User: My target is a pentapeptide repeat protein from Undibacterium, and my starting design is a 64-residue minibinder. How does it sit on the target?

Target sequence: MARIISRLVEPDELQLKLLDIVKQHGIECWEIVYYSDWEIYDVHFDDITNDEVSFYRCTLEQCSFADFSPAYHNFNNSTLVDVTFSKAGLKESLFSEVNFKNVTFDNANLLKVIFMDAIFENVSFANAELFKVNFYGCDLRHINFDNVEMRYTRFANCLLSDSLMNHPNGAWDDSSAEKKLFIVH

Starting design: SRYIDALREFQRRYGPNPLLNRILRHVLDDPKNSEDEIAEFLEKLVAAGDDPSRIAEIVEEKLQ

The predicted pose of the binder on its target:
């Protein structure tokens, strides 16, 4: 049974100032569906029409974002168990300090997505498209990237599999500022 | 690196703020911003703490 406990953040002085600034600079601002400290079970988010759905410190279990198209989603500090992003459009989404267990991104479009300090347990990217994706501080040794289309995808301070390090378009960047940077062009 | 550390600190402080995360995305996507310039922006925001006027000033300056 799906259970959603809303924790809507009321606008304060900062939010009002920031809203004014984004409008002045033409940054699109529309209704944001925001969940904080929620436990969400067996929910299919393909009916959400907003361009941004954000989850902060949430637990999502047996949820689906299949065919999910809107961009700019944040899952920061959340735990995702038995979740699918199959064929999802996760353009410019953030996964910072996310714990993934039994999660699929199969056939998903991950344009300009950031994974930062995320934990991957039994996660698949089969046939996904990764364009300008950044992985920061992730252990990716057990992720199969063989059937993943990657362009301009960066891996900084990550643990990588031998298969990924031998990618034909992959190269280490020997920059003195960032010694553990691997880039798939 | 400075950039990665700055991004971590920003996410720790402002991760729950949807409008600041949207502004961050806008700044990250702008090719005129170097990683050092982005790191400086994020460090200023973290240093501003809970001061709404200072945060707004930093954001306004960056978006010009």
């Amino acid at each position: 049974m799906a259970r959603i406990i809303s924790r809507l953040v009321e606008p304060d002085e900062l939010q009002l100032k920031l809203l004014d600034i984004v409008k002045q600079h033409g940054i699109e601002c529309w209704e944001i569906v925001y969940y904080s400290d929620w436990e969400i079970y067996d929910v299919h988010f393909d009916d959400i029409t907003n361009d941004e759905v954000s989850f902060y410190r949430c637990t999502l279990e047996q949820c689906s974002f299949a065919d999910f198209s809107p961009a700019y989603h944040n899952f920061n500090n959340s735990t995702l168990v038995d979740v699918t992003f199959s064929k999802a459009g996760l353009k410019e989404s953030l996964f910072s300090e996310v714990n993934f267990k039994n999660v699929t991104f199969d056939n998903a479009n991950l344009l300009k997505v950031i994974f930062m300090d995320a934990i991957f347990e039994n996660v698949s990217f089969a046939n996904a498209e990764l364009f300008k994706v950044n992985f920061y501080g992730c252990d990716l040794r057990h992720i199969n990237f063989d059937n993943v289309e990657m362009r301009y995808t960066r891996f900084a301070n990550c643990l990588l599999s031998d298969s990924l390090m031998n990618h034909p378009n992959g190269a280490w960047d020997d920059s003195s500022a960032e010694k553990k940077l691997f880039i798939v062009h | 690196s400075r950039y990665i550390d700055a991004l971590r600190e920003f996410q720790r402080r402002y991760g729950p703020n949807p409008l600041l995360n949207r502004i961050l995305r806008h700044v990250l996507d702008d090719p005129k911003n170097s990683e050092d310039e982005i790191a400086e922006f994020l460090e200023k925001l973290v240093a501003a703490g809970d001061d709404p006027s200072r945060i707004a000033e930093i954001v306004e300056e960056k978006l010009q």

Model: The structures are computed rather than measured, so every effect on binding is a prediction.

Binder helix 1 lays I4, L7 and R8 across a patch formed by target M116, Y136 and E178. In helix 2, binder L19, L20 and I23 gather around target L18, binder R22 forms a salt bridge with target E52, and binder R25 lies against target Y72 and E92. Helix 4 runs along the target's helix from E13 to H25. This design is the current lead until a mutant outranks it.

User: What does N17G+E35A do to the binder?

Model: It ranks lower and is set aside. Binder loop residue N17 only grazes target L14, Q15 and L18, while binder E35, in helix 3, forms a salt bridge with target R154. The mutant cannot be placed reliably, so its contacts and the cause are unclear.

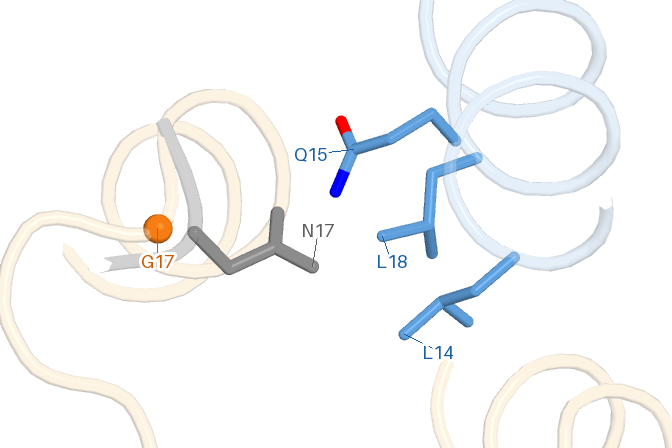
Binder edit N17G near target L14, Q15 and L18, with the old side chain gray, the new one orange and target residues blue. The close-ups each come from a single predicted structure, whose polar contacts are dashed; some don't hold up in repeat predictions, and the text doesn't count them.

User: How about P52L+E60G in helix 4?

Model: Predicted binding is essentially unchanged, so the current lead stays. Leucine keeps the proline's contacts with target E13 and L14 but loses K17. Glycine replaces a glutamate that merely brushes the target's helix, so there is probably little to lose there.

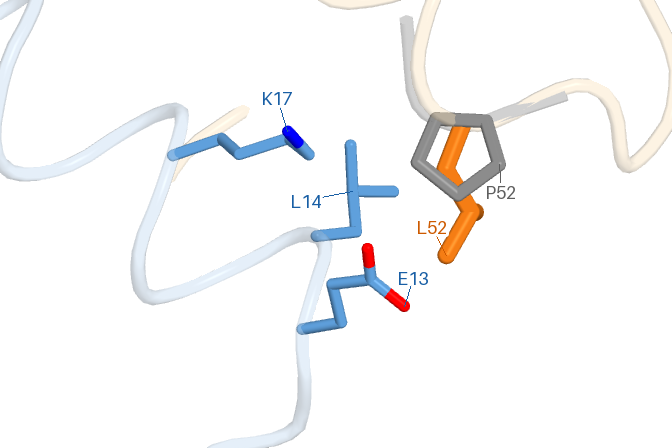
Binder edit P52L beside target E13, L14 and K17.

User: And P18V, at the start of helix 2?

Model: It is predicted to be neutral and is not kept. Valine rests on target I32 as proline does, suggesting that either small nonpolar side chain serves.

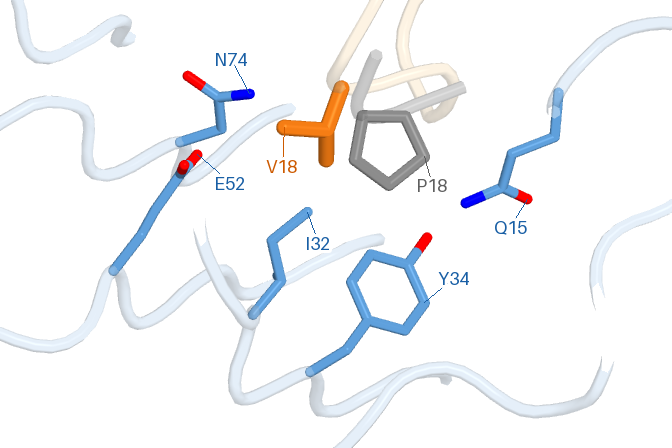
Binder edit P18V near target I32, Y34 and N74.

User: What happens with P18S+R25A?

Model: Predicted binding is reduced, and both edits are dropped. Serine trades packing against target I32 for a hydrogen bond to target N74. Alanine still touches target E92, but loses arginine's hydrogen bond to that backbone and its contact with target Y72. It may be too small for this surface, though either edit could be responsible.

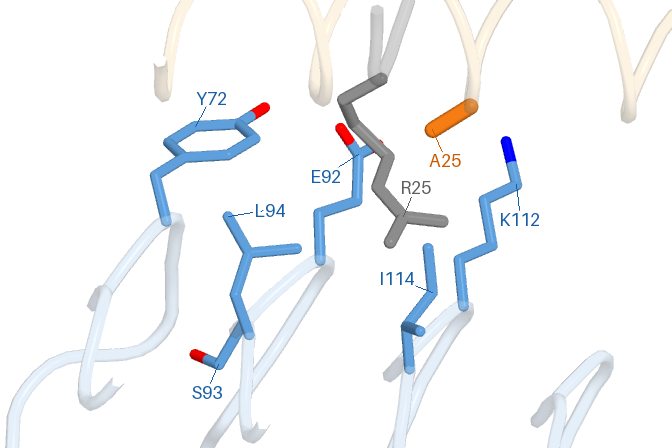
Binder edit R25A facing target Y72, E92 and L94.

User: What about R22D+D29N, both in helix 2?

Model: By the model, this mutant is less likely to bind, so it is discarded. It has no dependable pose. Asparagine would remove a like-charge pairing with target E92, but aspartate puts a negative charge where arginine pairs with target E52, which plausibly costs more.

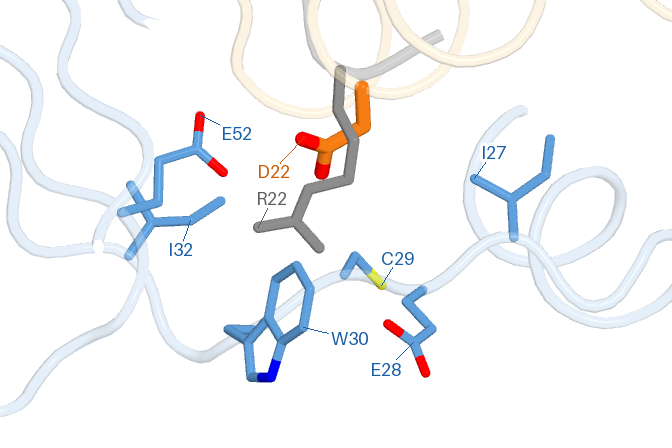
Binder edit R22D near target I27, E28 and E52.

User: And E60Q?

Model: It ranks about level with the current lead, which stays. Glutamine turns a glancing contact into packing against target I21 and a hydrogen bond to target Q24, yet these additions bring no clear predicted gain.

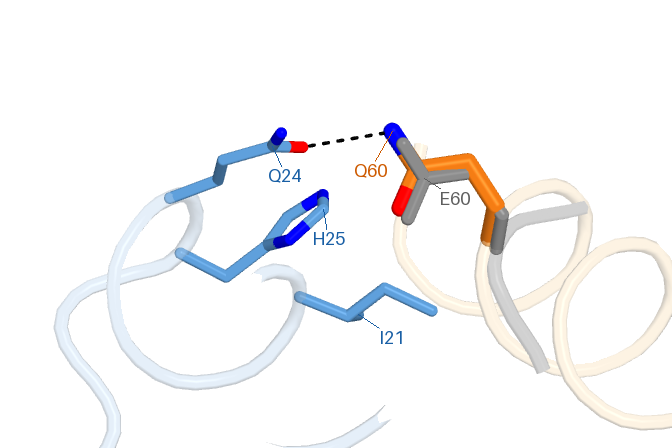
Binder edit E60Q beside target I21, Q24 and H25.

User: How does L20F+E35A fare?

Model: The pair is predicted to destabilize the complex and is left behind. Phenylalanine keeps leucine's contact with target L18 and also reaches L14, while alanine gives up the salt bridge to target R154. Binder helix 4 shifts its contacts too, so the ring may crowd its neighbors, but the two effects cannot be separated.

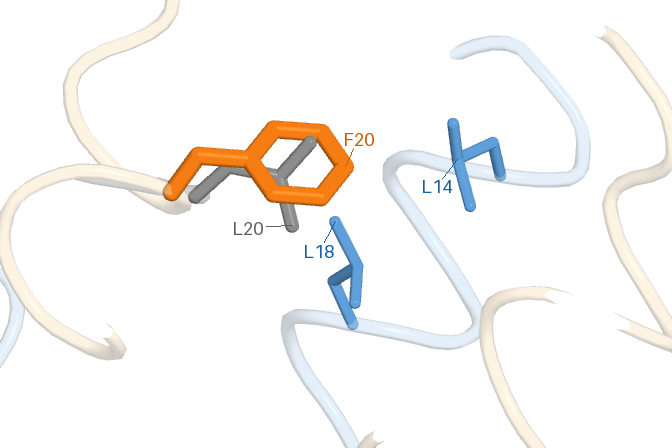
Binder edit L20F against target L14 and L18.

User: What does R25E+P52R do?

Model: It ranks far lower, with no trustworthy pose, and is rejected. Charge repulsion is a possible cause: glutamate replaces an arginine lying against target E92, and arginine replaces a proline next to target K17, although target E13 is also close.

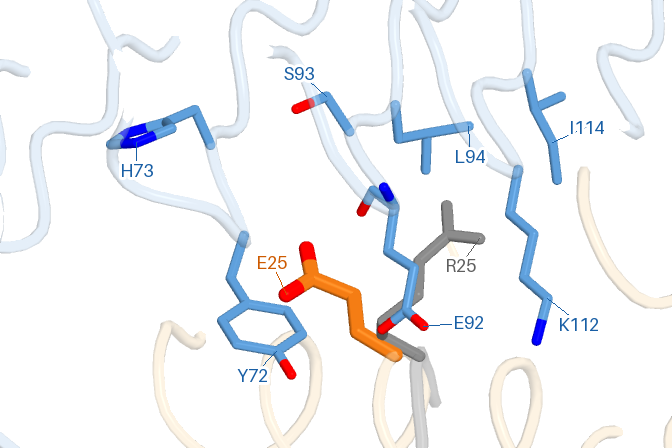
Binder edit R25E near target Y72, E92 and K112.

User: And R25F?

Model: Predicted binding is improved, making this the current lead. Phenylalanine gives up arginine's contact with target Y72 and its hydrogen bond to the target E92 backbone, and settles against target E92, L94 and I114. As the only edit it earns the credit, probably because the ring covers the nonpolar leucine and isoleucine.

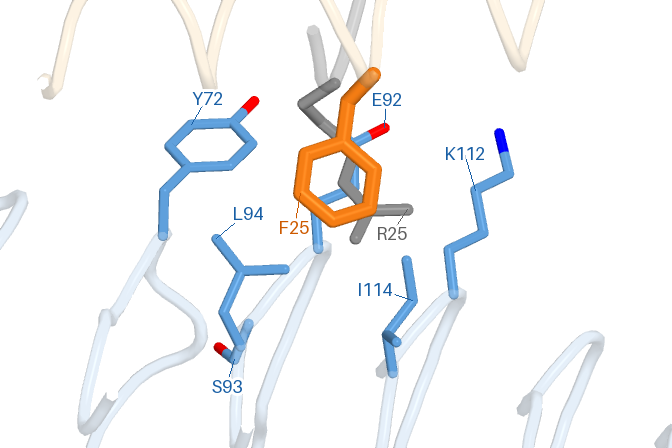
Binder edit R25F facing target E92, L94 and I114.

User: What about P18G+I23T?

Model: The effect is predicted to be neutral, and neither edit is kept. Glycine loses the packing against target I32, and threonine only skims target V22, which isoleucine rests on. Neither helix 2 contact seems essential.

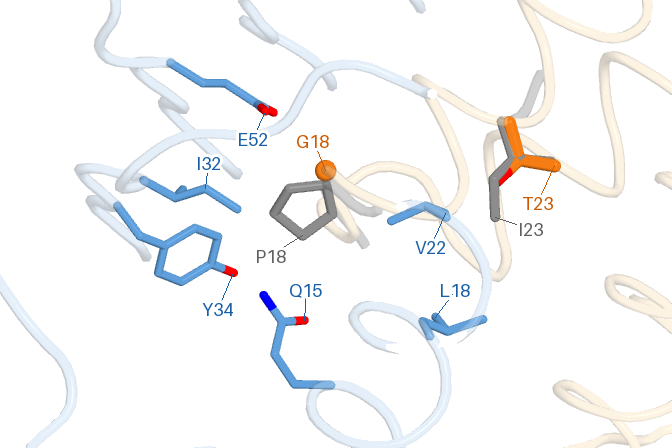
Binder edits I23T and P18G near target L18, V22 and I32.

User: And N21S+F25Q?

Model: This mutant is predicted to be deleterious, so the current lead holds. In helix 2, serine barely reaches target L94, where asparagine packs. Glutamine keeps target E92 but loses L94 and I114. Both edits uncover the same nonpolar patch, which likely explains the decline.

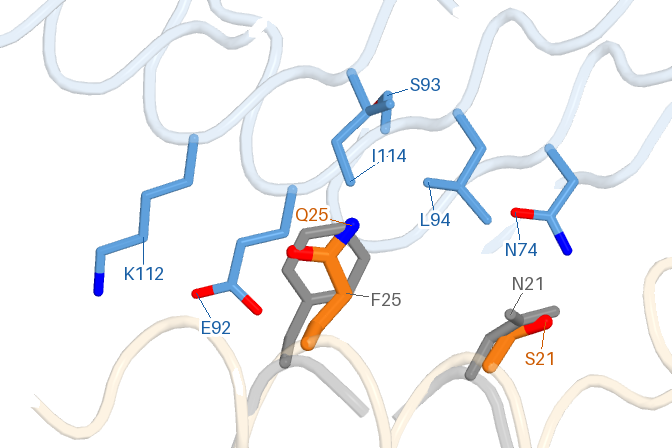
Binder edits F25Q and N21S near target E92, L94 and I114.

User: How does L19N+N21H compare?

Model: It ranks higher, and both edits join the current lead. Asparagine keeps leucine's contact with target L18 and exchanges packing against target Q15 and L19 for a hydrogen bond to the Q15 backbone. Histidine retains target L94, adds Y72 and hydrogen-bonds to the target E92 backbone. Binder S1, Q11 and R22 also gain hydrogen bonds. Combining packing with polar bonds may be what helps, though neither edit is tested alone.

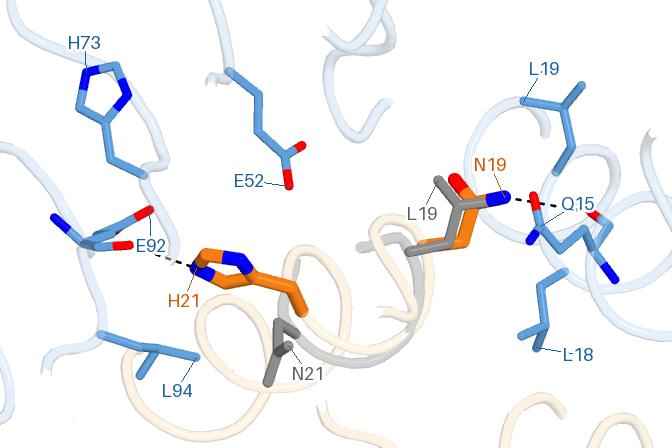
Binder edits L19N and N21H near target Q15, L18, E92 and L94.

User: What happens with L20F+L63Q?

Model: Predicted binding is sharply reduced, and the pair is dropped. Phenylalanine still meets target L18 and glutamine still meets target H25, so the direct contacts do not explain it. Elsewhere, binder P52 and I55 lose target E13 and L14, respectively. Both mutants containing L20F disturb helix 4 contacts, which casts suspicion on the ring without isolating it.

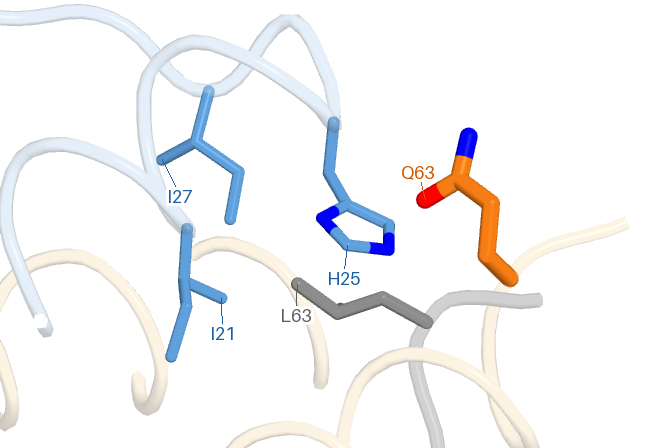
Binder edit L63Q beside target I21, H25 and I27.

User: And Q11Y+I23A?

Model: The model makes this mutant far less likely to bind, so it is not adopted. In helix 1, tyrosine replaces hydrogen bonds to target N76 and S96 with packing against target L94, S96, I114 and M116. Alanine hardly reaches target V22, and binder H21 and R22 lose hydrogen bonds to the target's backbone. The bulky ring may displace helix 2, or alanine may support it poorly.

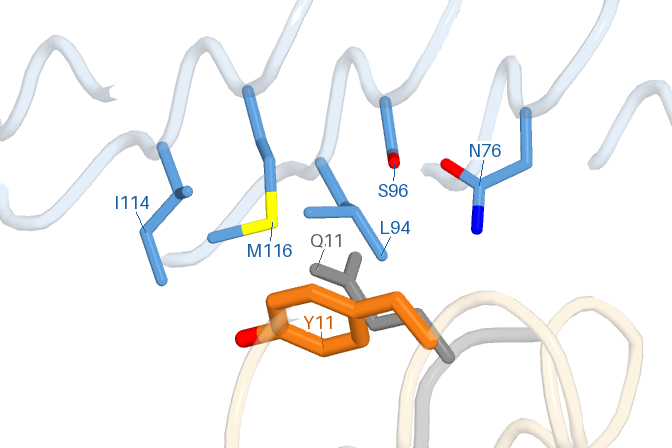
Binder edit Q11Y near target N76, L94, S96 and M116.

User: What does P16S+R22K do?

Model: It is predicted to stabilize the complex and becomes the current lead. Serine, in the loop, lies against target Y34 and Y56 as proline does. Lysine loses arginine's hydrogen bond to the target W30 backbone, but keeps the salt bridge to target E52 and nestles against target I27, C29 and Y72. Its slimmer tip may fit better, though serine could also contribute.

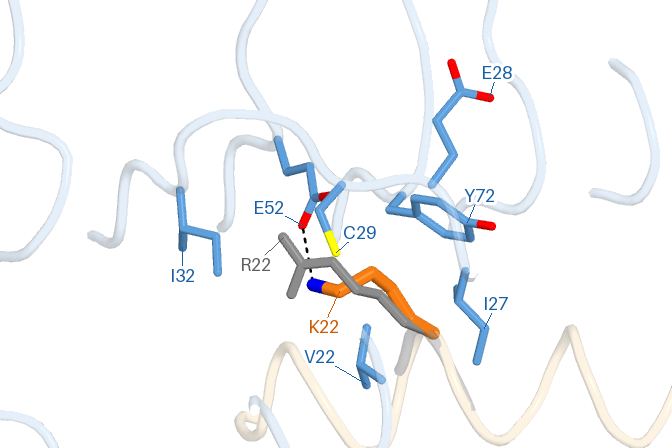
Binder edit R22K among target I27, C29, E52 and Y72.

User: And Q11L+E35M?

Model: The pair is predicted to be beneficial and is carried forward. Leucine gives up the hydrogen bond to target N76 and covers target L94, S96 and M116, perhaps suiting this largely nonpolar patch without tyrosine's bulk. Methionine makes no lasting target contact, so the salt bridge to target R154 appears dispensable here. The contacts point toward leucine, but its effect is not isolated.

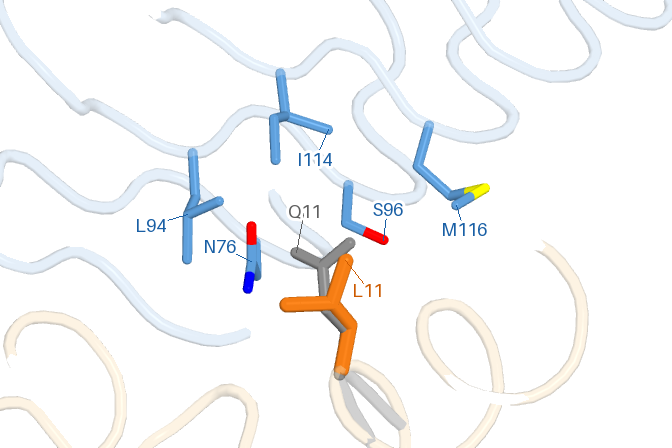
Binder edit Q11L facing target L94, S96 and M116.

User: Which design is best overall?

Model: The one carrying Q11L+P16S+L19N+N21H+R22K+R25F+E35M. It ranks far higher than the start, and its interface is modeled with confidence.

Final design: SRYIDALREFLRRYGSNPNLHKILFHVLDDPKNSMDEIAEFLEKLVAAGDDPSRIAEIVEEKLQ

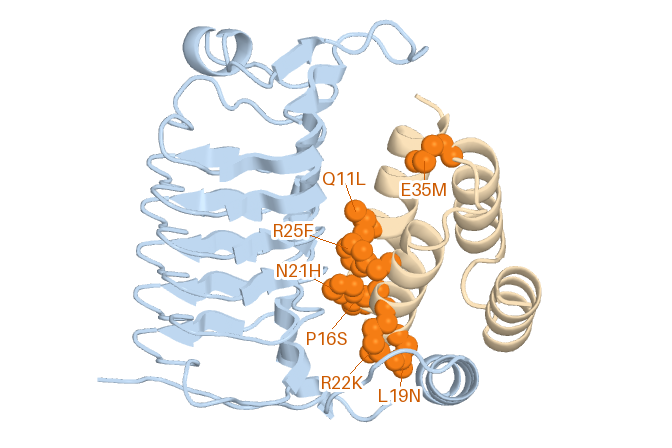
The whole final complex, with the target pale blue, the binder pale orange and side chains that differ from the start as orange spheres.

User: What does this target want from a binder?

Model: The predictions favor covering target L94, I114 and M116 with nonpolar side chains. Binder F25 has the clearest support, with L7 and L11 alongside. They also favor a positive charge at binder position 22, opposite target E52, and side chains at 19 and 21 that both pack and hydrogen-bond to the target's backbone. Lysine, asparagine and histidine fill those respective roles, although each comes from a paired edit. Binder L20 and helix 4 hold the target's helix, while binder positions 18 and 60 appear tolerant.

The predictions argue against acidic residues at binder positions 22 and 25, near target E52 and E92, and against alanine or glutamine at 25. They also caution against aromatic bulk at binder positions 11 and 20. All of these warnings rest on paired edits, so the accompanying edit may share the blame.